Changing a minibinder's interface with a bacterial OB domain

The target was a bacterial protein annotated as containing a transport-associated OB type 1 domain, and the binder was a helical minibinder of 79 residues.

Target sequence: MTIERGGTLMNTLMGTIVDIHSSDMISMINVDVDGDIFSSIILEGKKGPFHYKLAEKAHLLFKETEVGIAKNLSGLISFRNRFPARIKKVETGPVLSKIILDYRGKWIESIISTRSVGDMGLKEDDHVEWLVKTNEVSLMPIPQ

Starting binder: MSKLYEKLIEFAEKYDVENYEKDLLESMAELLEETIEEGEYNKKDAKDFIKYFLIQHMGFDDFDEEVDEIFDEILDEYF

Predicted structure:
């Protein structure tokens, strides 16, 4: 049996817009994904910008290369998007490794250096946190 | 491979749009196609999202009448 994967897919999640803070050209949008609040910073267009509305569903999109992993982190970190997950699989390459996370039953992929995997001792079934910065999260609202 | 992605690549080449990630554009195009096929976006929604994506991820914001017509033509296949 042969399984082929396109290597170009982003992580996607679905949530509901619960908060919008806007300035002239920038909005911070908060999205509820099963009780976890994700934040995204969105630039507005010059004319007829894409409009976000409270209570709309939205896709959250972010690249696997922008997903960091934290293990046993204490203290403070400025990443607003920081959520617990379990490592489902570690796919080790010579320079980069892919970490597959079970986040609330959803797959989230992270690509980090293989050296980091080794230094952190990341392995299957580890409980970790994954992180993504607000400016690396894109929104695709679903109008109601 | 998404036809929408191919059309957006052609647009980027025509307007000399540089400094973007093709795999990101492909993923967004696939998701947009799915969203259209599910009836969740009308043509205006889809066009607005393409403009948003170009601003946010491709550094392009020159949406004159010619560009707007190109997006309409690209989207005519779906609507």
């Amino acid at each position: 049996m042969t399984i082929e994967r396109g290597g170009t897919l982003m992580n996607t999640l679905m949530g509901t817009i619960v908060d919008i803070h806007s300035s002239d050209m920038i909005s911070m949008i908060n999205v509820d994904v099963d009780g976890d609040i994700f934040s995204s910073i969105i630039l507005e267009g010059k004319k007829g910008p894409f409009h976000y509305k409270l209570a709309e569903k939205a896709h959250l999109l972010f690249k696997e290369t922008e997903v960091g992993i934290a293990k046993n982190l204490s203290g403070l970190i400025s990443f607003r998007n920081r959520f617990p997950a379990r490592i489902k699989k570690v796919e080790t390459g010579p320079v980069l490794s892919k970490i597959i996370l079970d986040y609330r039953g959803k797959w989230i992929e992270s690509i980090i250096s293989t050296r980091s995997v080794g230094d952190m001792g990341l392995k299957e079934d580890d409980h970790v946190e994954w992180l993504v910065k607000t400016n690396e999260v894109s929104l695709m609202p679903i109008p109601q | 491979m998404s036809k929408l992605y191919e059309k957006l690549i052609e647009f980027a080449e025509k307007y000399d749009v540089e400094n973007y990630e093709k795999d990101l554009l492909e993923s967004m195009a696939e998701l947009l196609e799915e969203t259209i096929e599910e009836g969740e976006y009308n043509k205006k929604d889809a066009k607005d999202f393409i403009k948003y994506f170009l601003i946010q991820h491709m550094g392009f914001d020159d949406f004159d009448e010619e560009v707007d017509e190109i997006f309409d033509e690209i989207l005519d296949e779906y609507f």

The site lay mostly on the target's strands, which presented the hydrophobic M10, I42, L61 and M140 alongside the polar T12, H59, K63 and S138. Loops added residues 44 to 46, P49, F50, I142 and P143. The binder faced this surface with its second and third helices and nearby loops.

All structures and outcomes here came from computational prediction, and none was measured. Each round made substitutions in the current lead, the best design up to that point, and was compared with it.

Round 1 changed D to Y at position 45 and D to N at position 48, and predicted affinity rose sharply. Both positions lay in the binder's third helix. D45 had only grazed the target's F50 and P143, whereas Y45 packed against them. N48 kept its predecessor's contact with F50, added packing on the target's P49 and hydrogen bonded to that residue's backbone. Aromatic and proline rings generally make better neighbors for uncharged side chains than for carboxylates, which may explain the gain, though the two contributions could not be separated. This design became the current lead.

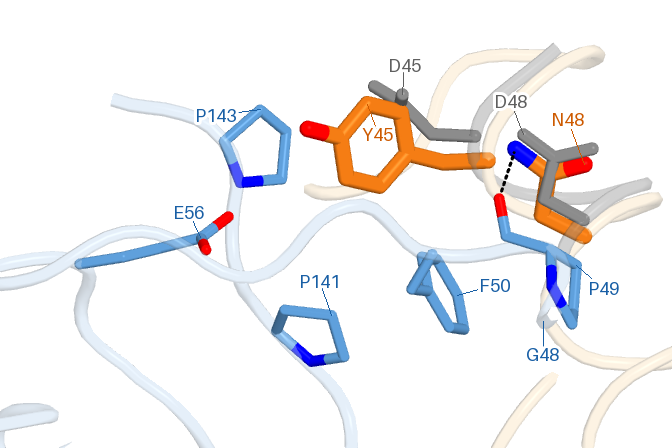
D to Y at 45 and D to N at 48 near the target's P49, F50 and P143, with old side chains in gray, new ones in orange and target residues in blue. In every panel, a dashed line is a polar contact in that particular model; a bond that most other predictions lack is treated as absent in the text.

In round 2, E to Q at position 26 and S to V at position 27 gave a much poorer predicted binder. In the second helix, position 26 had no lasting target contact in either form, while V27 packed on the target's T8 and M10, where serine had only brushed L9 and M10. However, the binder shifted, losing the hydrogen bonds from its E40 and N48 to the target. A local gain in packing may have come at the expense of the overall fit.

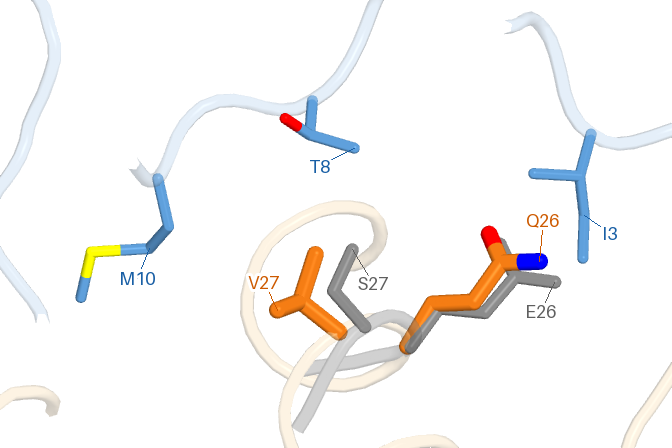
S to V at 27 and E to Q at 26, with the old binder overlaid on the new pose and the target's I3, T8 and M10 drawn.

Round 3 combined D to Q at position 23 with Y to S at position 45, and predicted binding was far weaker. Q23, in the second helix, found a new contact with the target's L9. S45, however, hardly reached F50 and P143, much like the original aspartate. This suggested that position 45 needed bulk, and that simply lacking a charge was not enough.

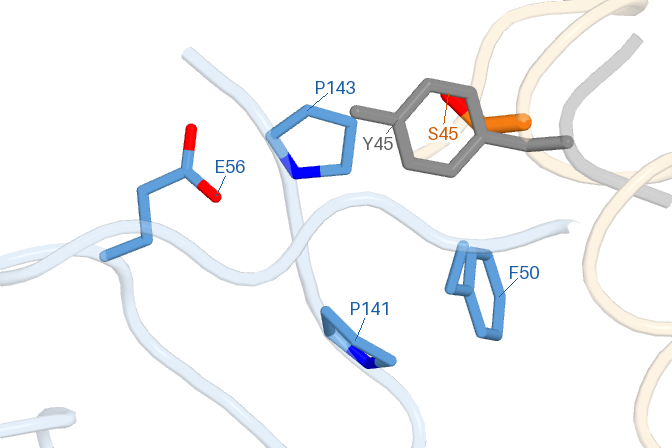
Y to S at 45 beside the target's F50, E56, P141 and P143.

Round 4 tried M to P at position 1 and L to D at position 24, leaving predicted affinity essentially unchanged. The binder's first residue stayed clear of the target. In the second helix, L24 had packed on the target's M10 and K63; D24 gave up M10 but formed a salt bridge with K63. The exchange appeared roughly even, and the lead was retained.

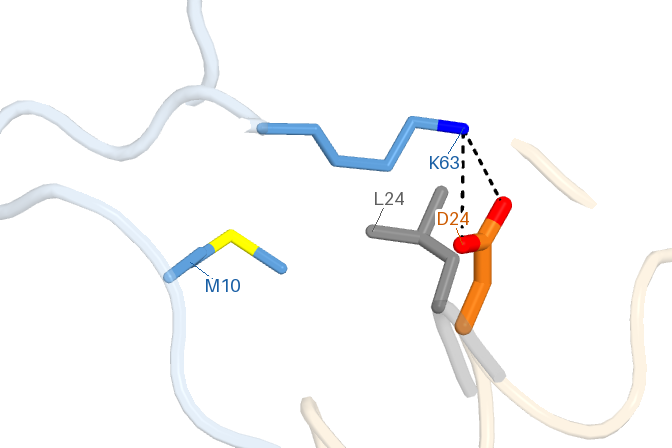
L to D at 24 beside the target's M10 and K63.

Round 5 introduced L to W at position 31 and E to W at position 40, a pair predicted to strengthen binding. L31, in the second helix, had rested on the target's L61 and M140. Tryptophan kept those contacts, extended to M10, T12 and H59, and hydrogen bonded to T12. In the following loop, W40 replaced glutamate's hydrogen bond to H59 with packing on the target's M14, H59 and I142, while the binder's Y41 took up a hydrogen bond to H59. Broad indole rings plausibly suited this largely nonpolar strand surface. Both tryptophans were carried forward in the new lead.

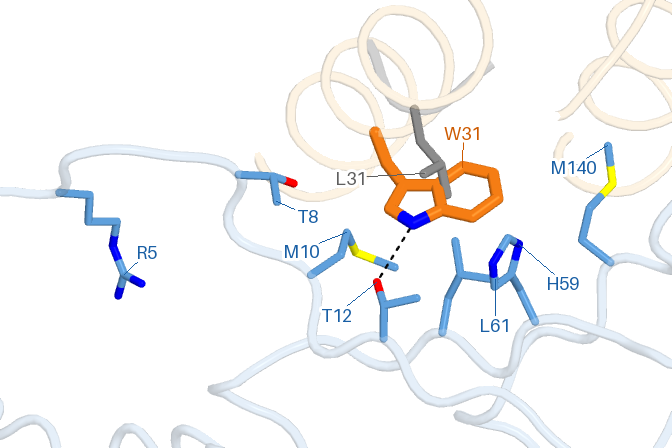
L to W at 31 among the target's M10, T12, H59, L61 and M140.

With D to G at position 23 and Y to K at position 52 in round 6, predicted affinity fell steeply. Glycine removed a salt bridge that D23 made with the target's K63 in this lead, and it also tends to destabilize helices. In the third helix, K52 gained a salt bridge with the target's E44 and a hydrogen bond to the target's own Y52, but lost the packing on I42 and S138. The binder's Q56 and H57 lost hydrogen bonds too. The new charge pair apparently could not offset these losses.

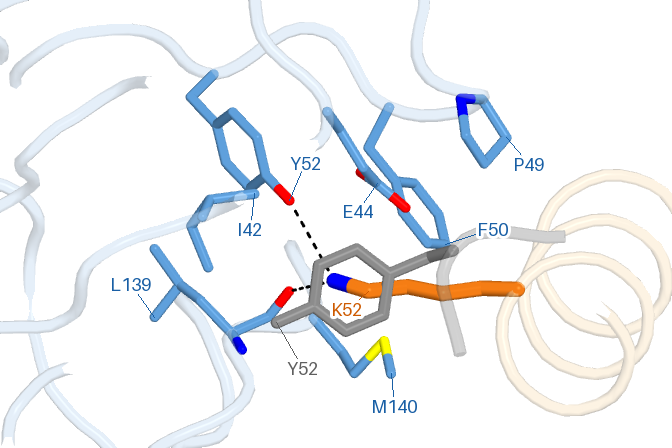
Y to K at binder position 52 near the target's I42, E44, F50 and Y52.

Round 7 changed W to N at position 31 and W to Y at position 40, and the result was a far poorer predicted binder. No reliable pose emerged, so the new contacts could not be read. Asparagine is small and polar, and probably could not cover the target's M10, L61 and M140 as tryptophan had, although the smaller ring at 40 may also have mattered.

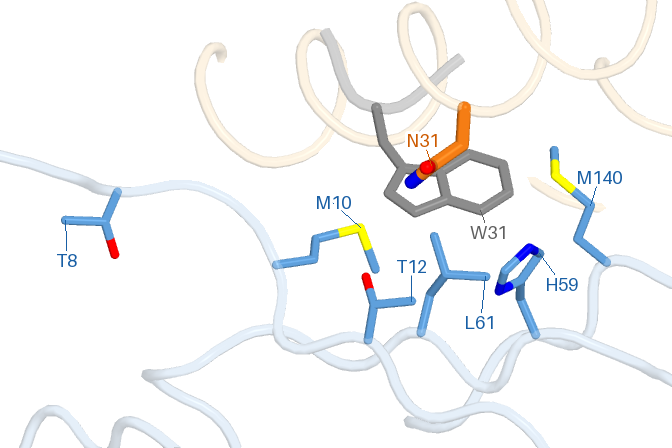
W to N at 31, with the target's M10, T12, H59, L61 and M140.

Round 8 brought together E to Q at position 26, S to V at position 27 and Y to Q at position 52. Predicted affinity rose. Q26 made no steady contact, and V27 packed on the target's M10 as serine had in this lead. Q52 gave up tyrosine's contacts with F50, S138 and L139, but stayed against I42 and hydrogen bonded to the target's L43 backbone. Elsewhere, the binder's Y45 gained a hydrogen bond to the target's E56 and packing on I142.

All three substitutions entered the current lead. Two of them had fared badly in round 2, before the tryptophans and Q52 were present, which suggested that their effect depended on the surrounding sequence.

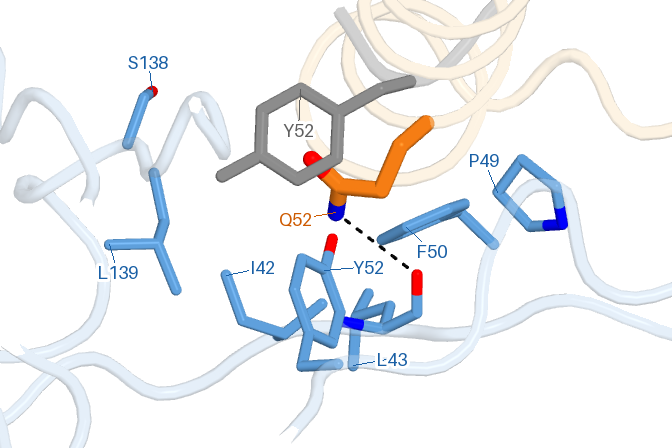
Y to Q at binder position 52 near the target's I42, L43, F50 and L139.

In round 9, Y to G at position 41 and D to Q at position 61 were predicted to weaken binding greatly. Both were binder loop positions. Y41 had hydrogen bonded to the target's H59 and packed on H59 and M140, whereas glycine only skimmed P143. D61 had packed on the target's K46 and hydrogen bonded to its backbone, and Q61 did neither. The binder's W31 also lost its bond to T12, so the disruption seemed to spread beyond the two loops.

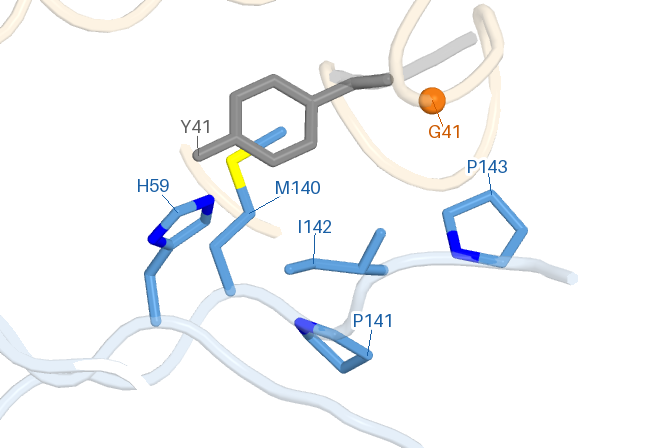
Y to G at 41 near the target's H59, M140 and P143.

Round 10 paired L to D at position 24 with W to L at position 31, and predicted binding was much weaker. D24 again formed a salt bridge with the target's K63. L31 kept L61 and M140 and touched I3, but lost M10, H59 and the hydrogen bond to T12. The pose moved, and the binder's W40 and Y41 lost contacts with H59. Since D24 had been tolerated in an earlier lead, losing the tryptophan was the likelier cause.

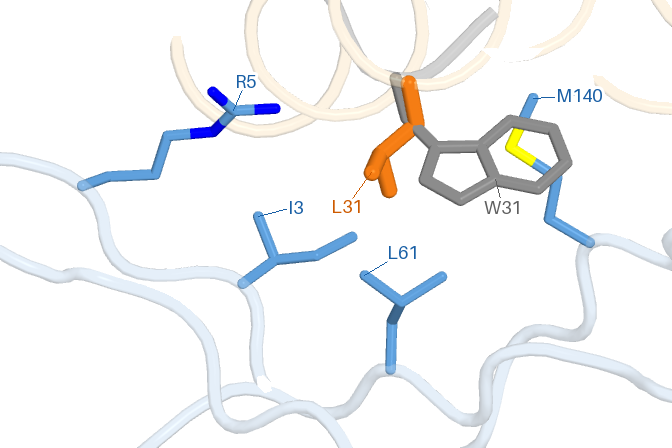
W to L at 31, with the old binder overlaid on the new pose and the target's I3, L61 and M140 drawn.

Round 11 tested E to D at position 21 and H to F at position 57, and predicted affinity dropped markedly. Loop position 21 had no steady target contact before or after, and position 57, in the third helix, only brushed the target's N135 and S138 either way. These contacts did not explain the drop. Farther away, the binder's Y45 lost its bond to E56 and Q52 lost its packing on I42.

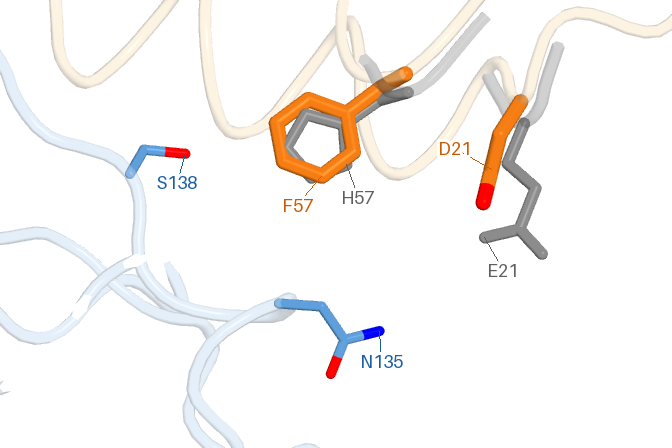
H to F at 57 and E to D at 21, with the target's N135 and S138.

L to D at position 24 and H to F at position 57 made round 12 a poorer predicted binder. D24 added a salt bridge to the packing on the target's K63, and F57 again hardly met the target. The same Y45 and Q52 contacts disappeared. Phenylalanine was common to both rounds and may have been ill suited beside the polar N135 and S138, but it was never tested alone.

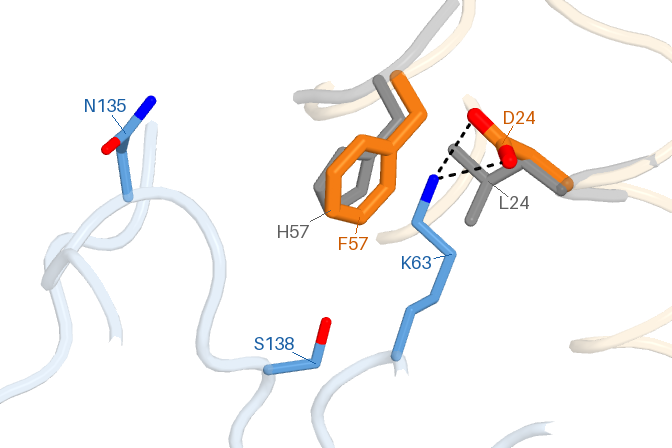
L to D at 24 and H to F at 57, with the target's K63, N135 and S138.

Round 13 changed W to I at position 31 and I to S at position 55, which was predicted to weaken binding severely. The binder could no longer be placed with confidence. Besides removing the tryptophan's broad footprint, the pair took away the third-helix isoleucine that had packed on the target's L43, E44, G45 and P49. Shrinking hydrophobic side chains on both helices probably left too little to hold the pose.

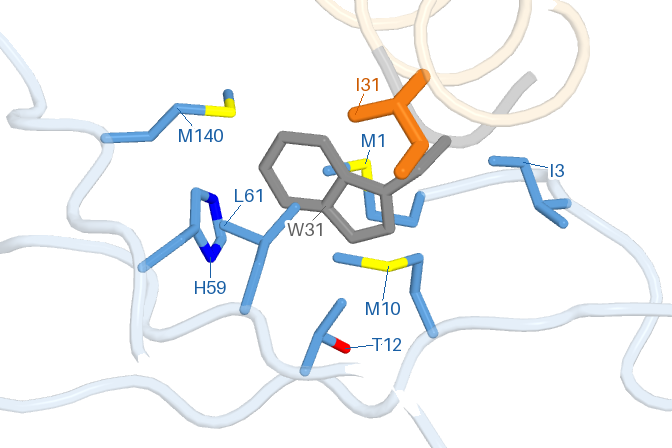
W to I at 31, with the target's M10, T12, H59, L61 and M140.

Predicted affinity fell in round 14, with H to R at position 57 and D to V at position 61. Arginine reached a salt bridge with the target's E66, but valine lost aspartate's contacts with K46 and only grazed E44. The binder's Y45 and Q52 again lost contacts. An exposed salt bridge competes with water, and this one may have been worth less than what was given up.

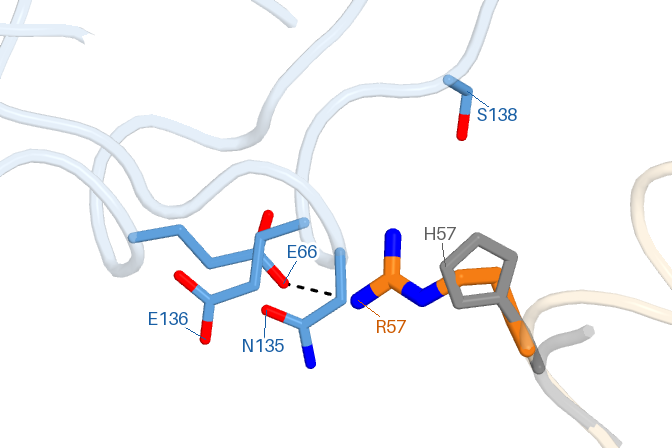
H to R at 57 near the target's E66, N135 and S138.

Round 15 made D to F at position 23 and E to Q at position 38, and predicted binding was far weaker. Neither second-helix position held a steady target contact before or after. Yet the binder shifted, its Y45 leaving the target's E56 and I142 and its Q52 leaving I42. The contacts gave no direct reason for the move.

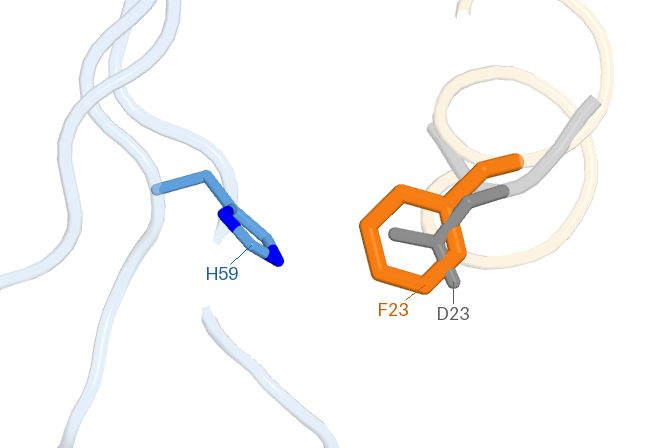
D to F at 23, with the old binder overlaid on the new pose and the target's H59 drawn.

Round 16 combined E to P at position 18, L to D at position 24 and Q to D at position 56, producing a much poorer predicted binder. P18 sat in a loop without target contact, and D24 paired with the target's K63. In the third helix, Q56 had packed on the target's L43 and hydrogen bonded to the backbone of I41 and L43. The shorter aspartate bonded to S138 instead, and in the shifted pose the binder's W31 lost M10 and M140. Glutamine's amide can both donate and accept hydrogen bonds, so a carboxylate was probably a poor replacement against that backbone.

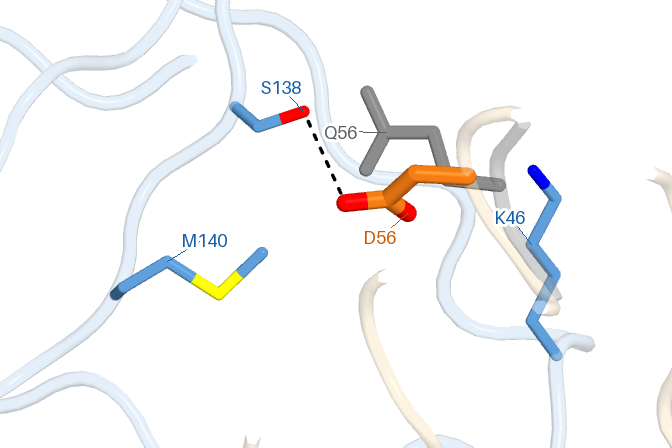
Q to D at 56, with the old binder overlaid on the new pose and the target's K46, S138 and M140 drawn.

In round 17, W to L at position 31, W to L at position 40 and Y to D at position 45 lowered predicted affinity. L31 kept the target's H59, L61 and M140 but lost M10 and T12. L40 held only I142, and D45 scarcely touched F50. The pose shifted, and the binder's L24 and V27 found new packing, which may have cushioned the loss of three aromatic rings. The contacts did not clearly show why this fall was smaller than that of round 10.

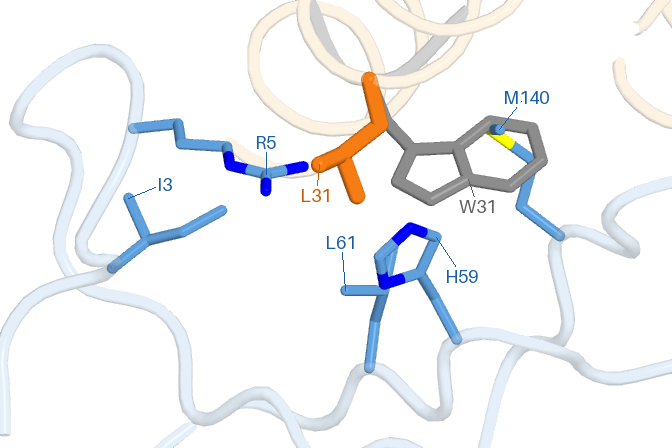
W to L at 31, with the old binder overlaid on the new pose and the target's H59, L61 and M140 drawn.

The best design overall was the lead from round 8, carrying Q26, V27, W31, W40, Y45, N48 and Q52. Its predicted binding was far stronger than that of the starting binder, and its interface was modelled with confidence.

Final binder: MSKLYEKLIEFAEKYDVENYEKDLLQVMAEWLEETIEEGWYNKKYAKNFIKQFLIQHMGFDDFDEEVDEIFDEILDEYF

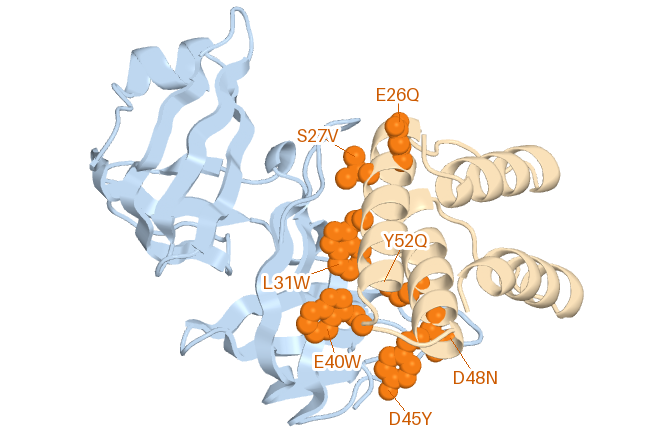
The final complex, with the target in pale blue, the binder in pale orange and side chains that differ from the start as orange spheres.

Taken together, the predictions favored large aromatic side chains over the target's hydrophobic surface. The binder's W31 covered M10, L61 and M140 while bonding to T12, W40 and Y41 gathered around H59, and Y45 lay on F50 and the P141 to P143 loop. The binder's F49, never varied, and I55 added hydrophobic packing. Where the target offered backbone, the predictions favored neutral amides, with N48 at P49, Q52 at L43 and Q56 at I41 and L43. Acidic D61 and D62 met the target's K46.

The predictions disfavored designs that shrank the side chains at binder positions 31, 40, 41, 45 or 55, put a charge at 52 or 56, or replaced H57 or D61. New salt bridges to the target's K63, E44 or E66 never came with a predicted gain. Because substitutions were always made in groups, these preferences apply most securely to the combinations tested.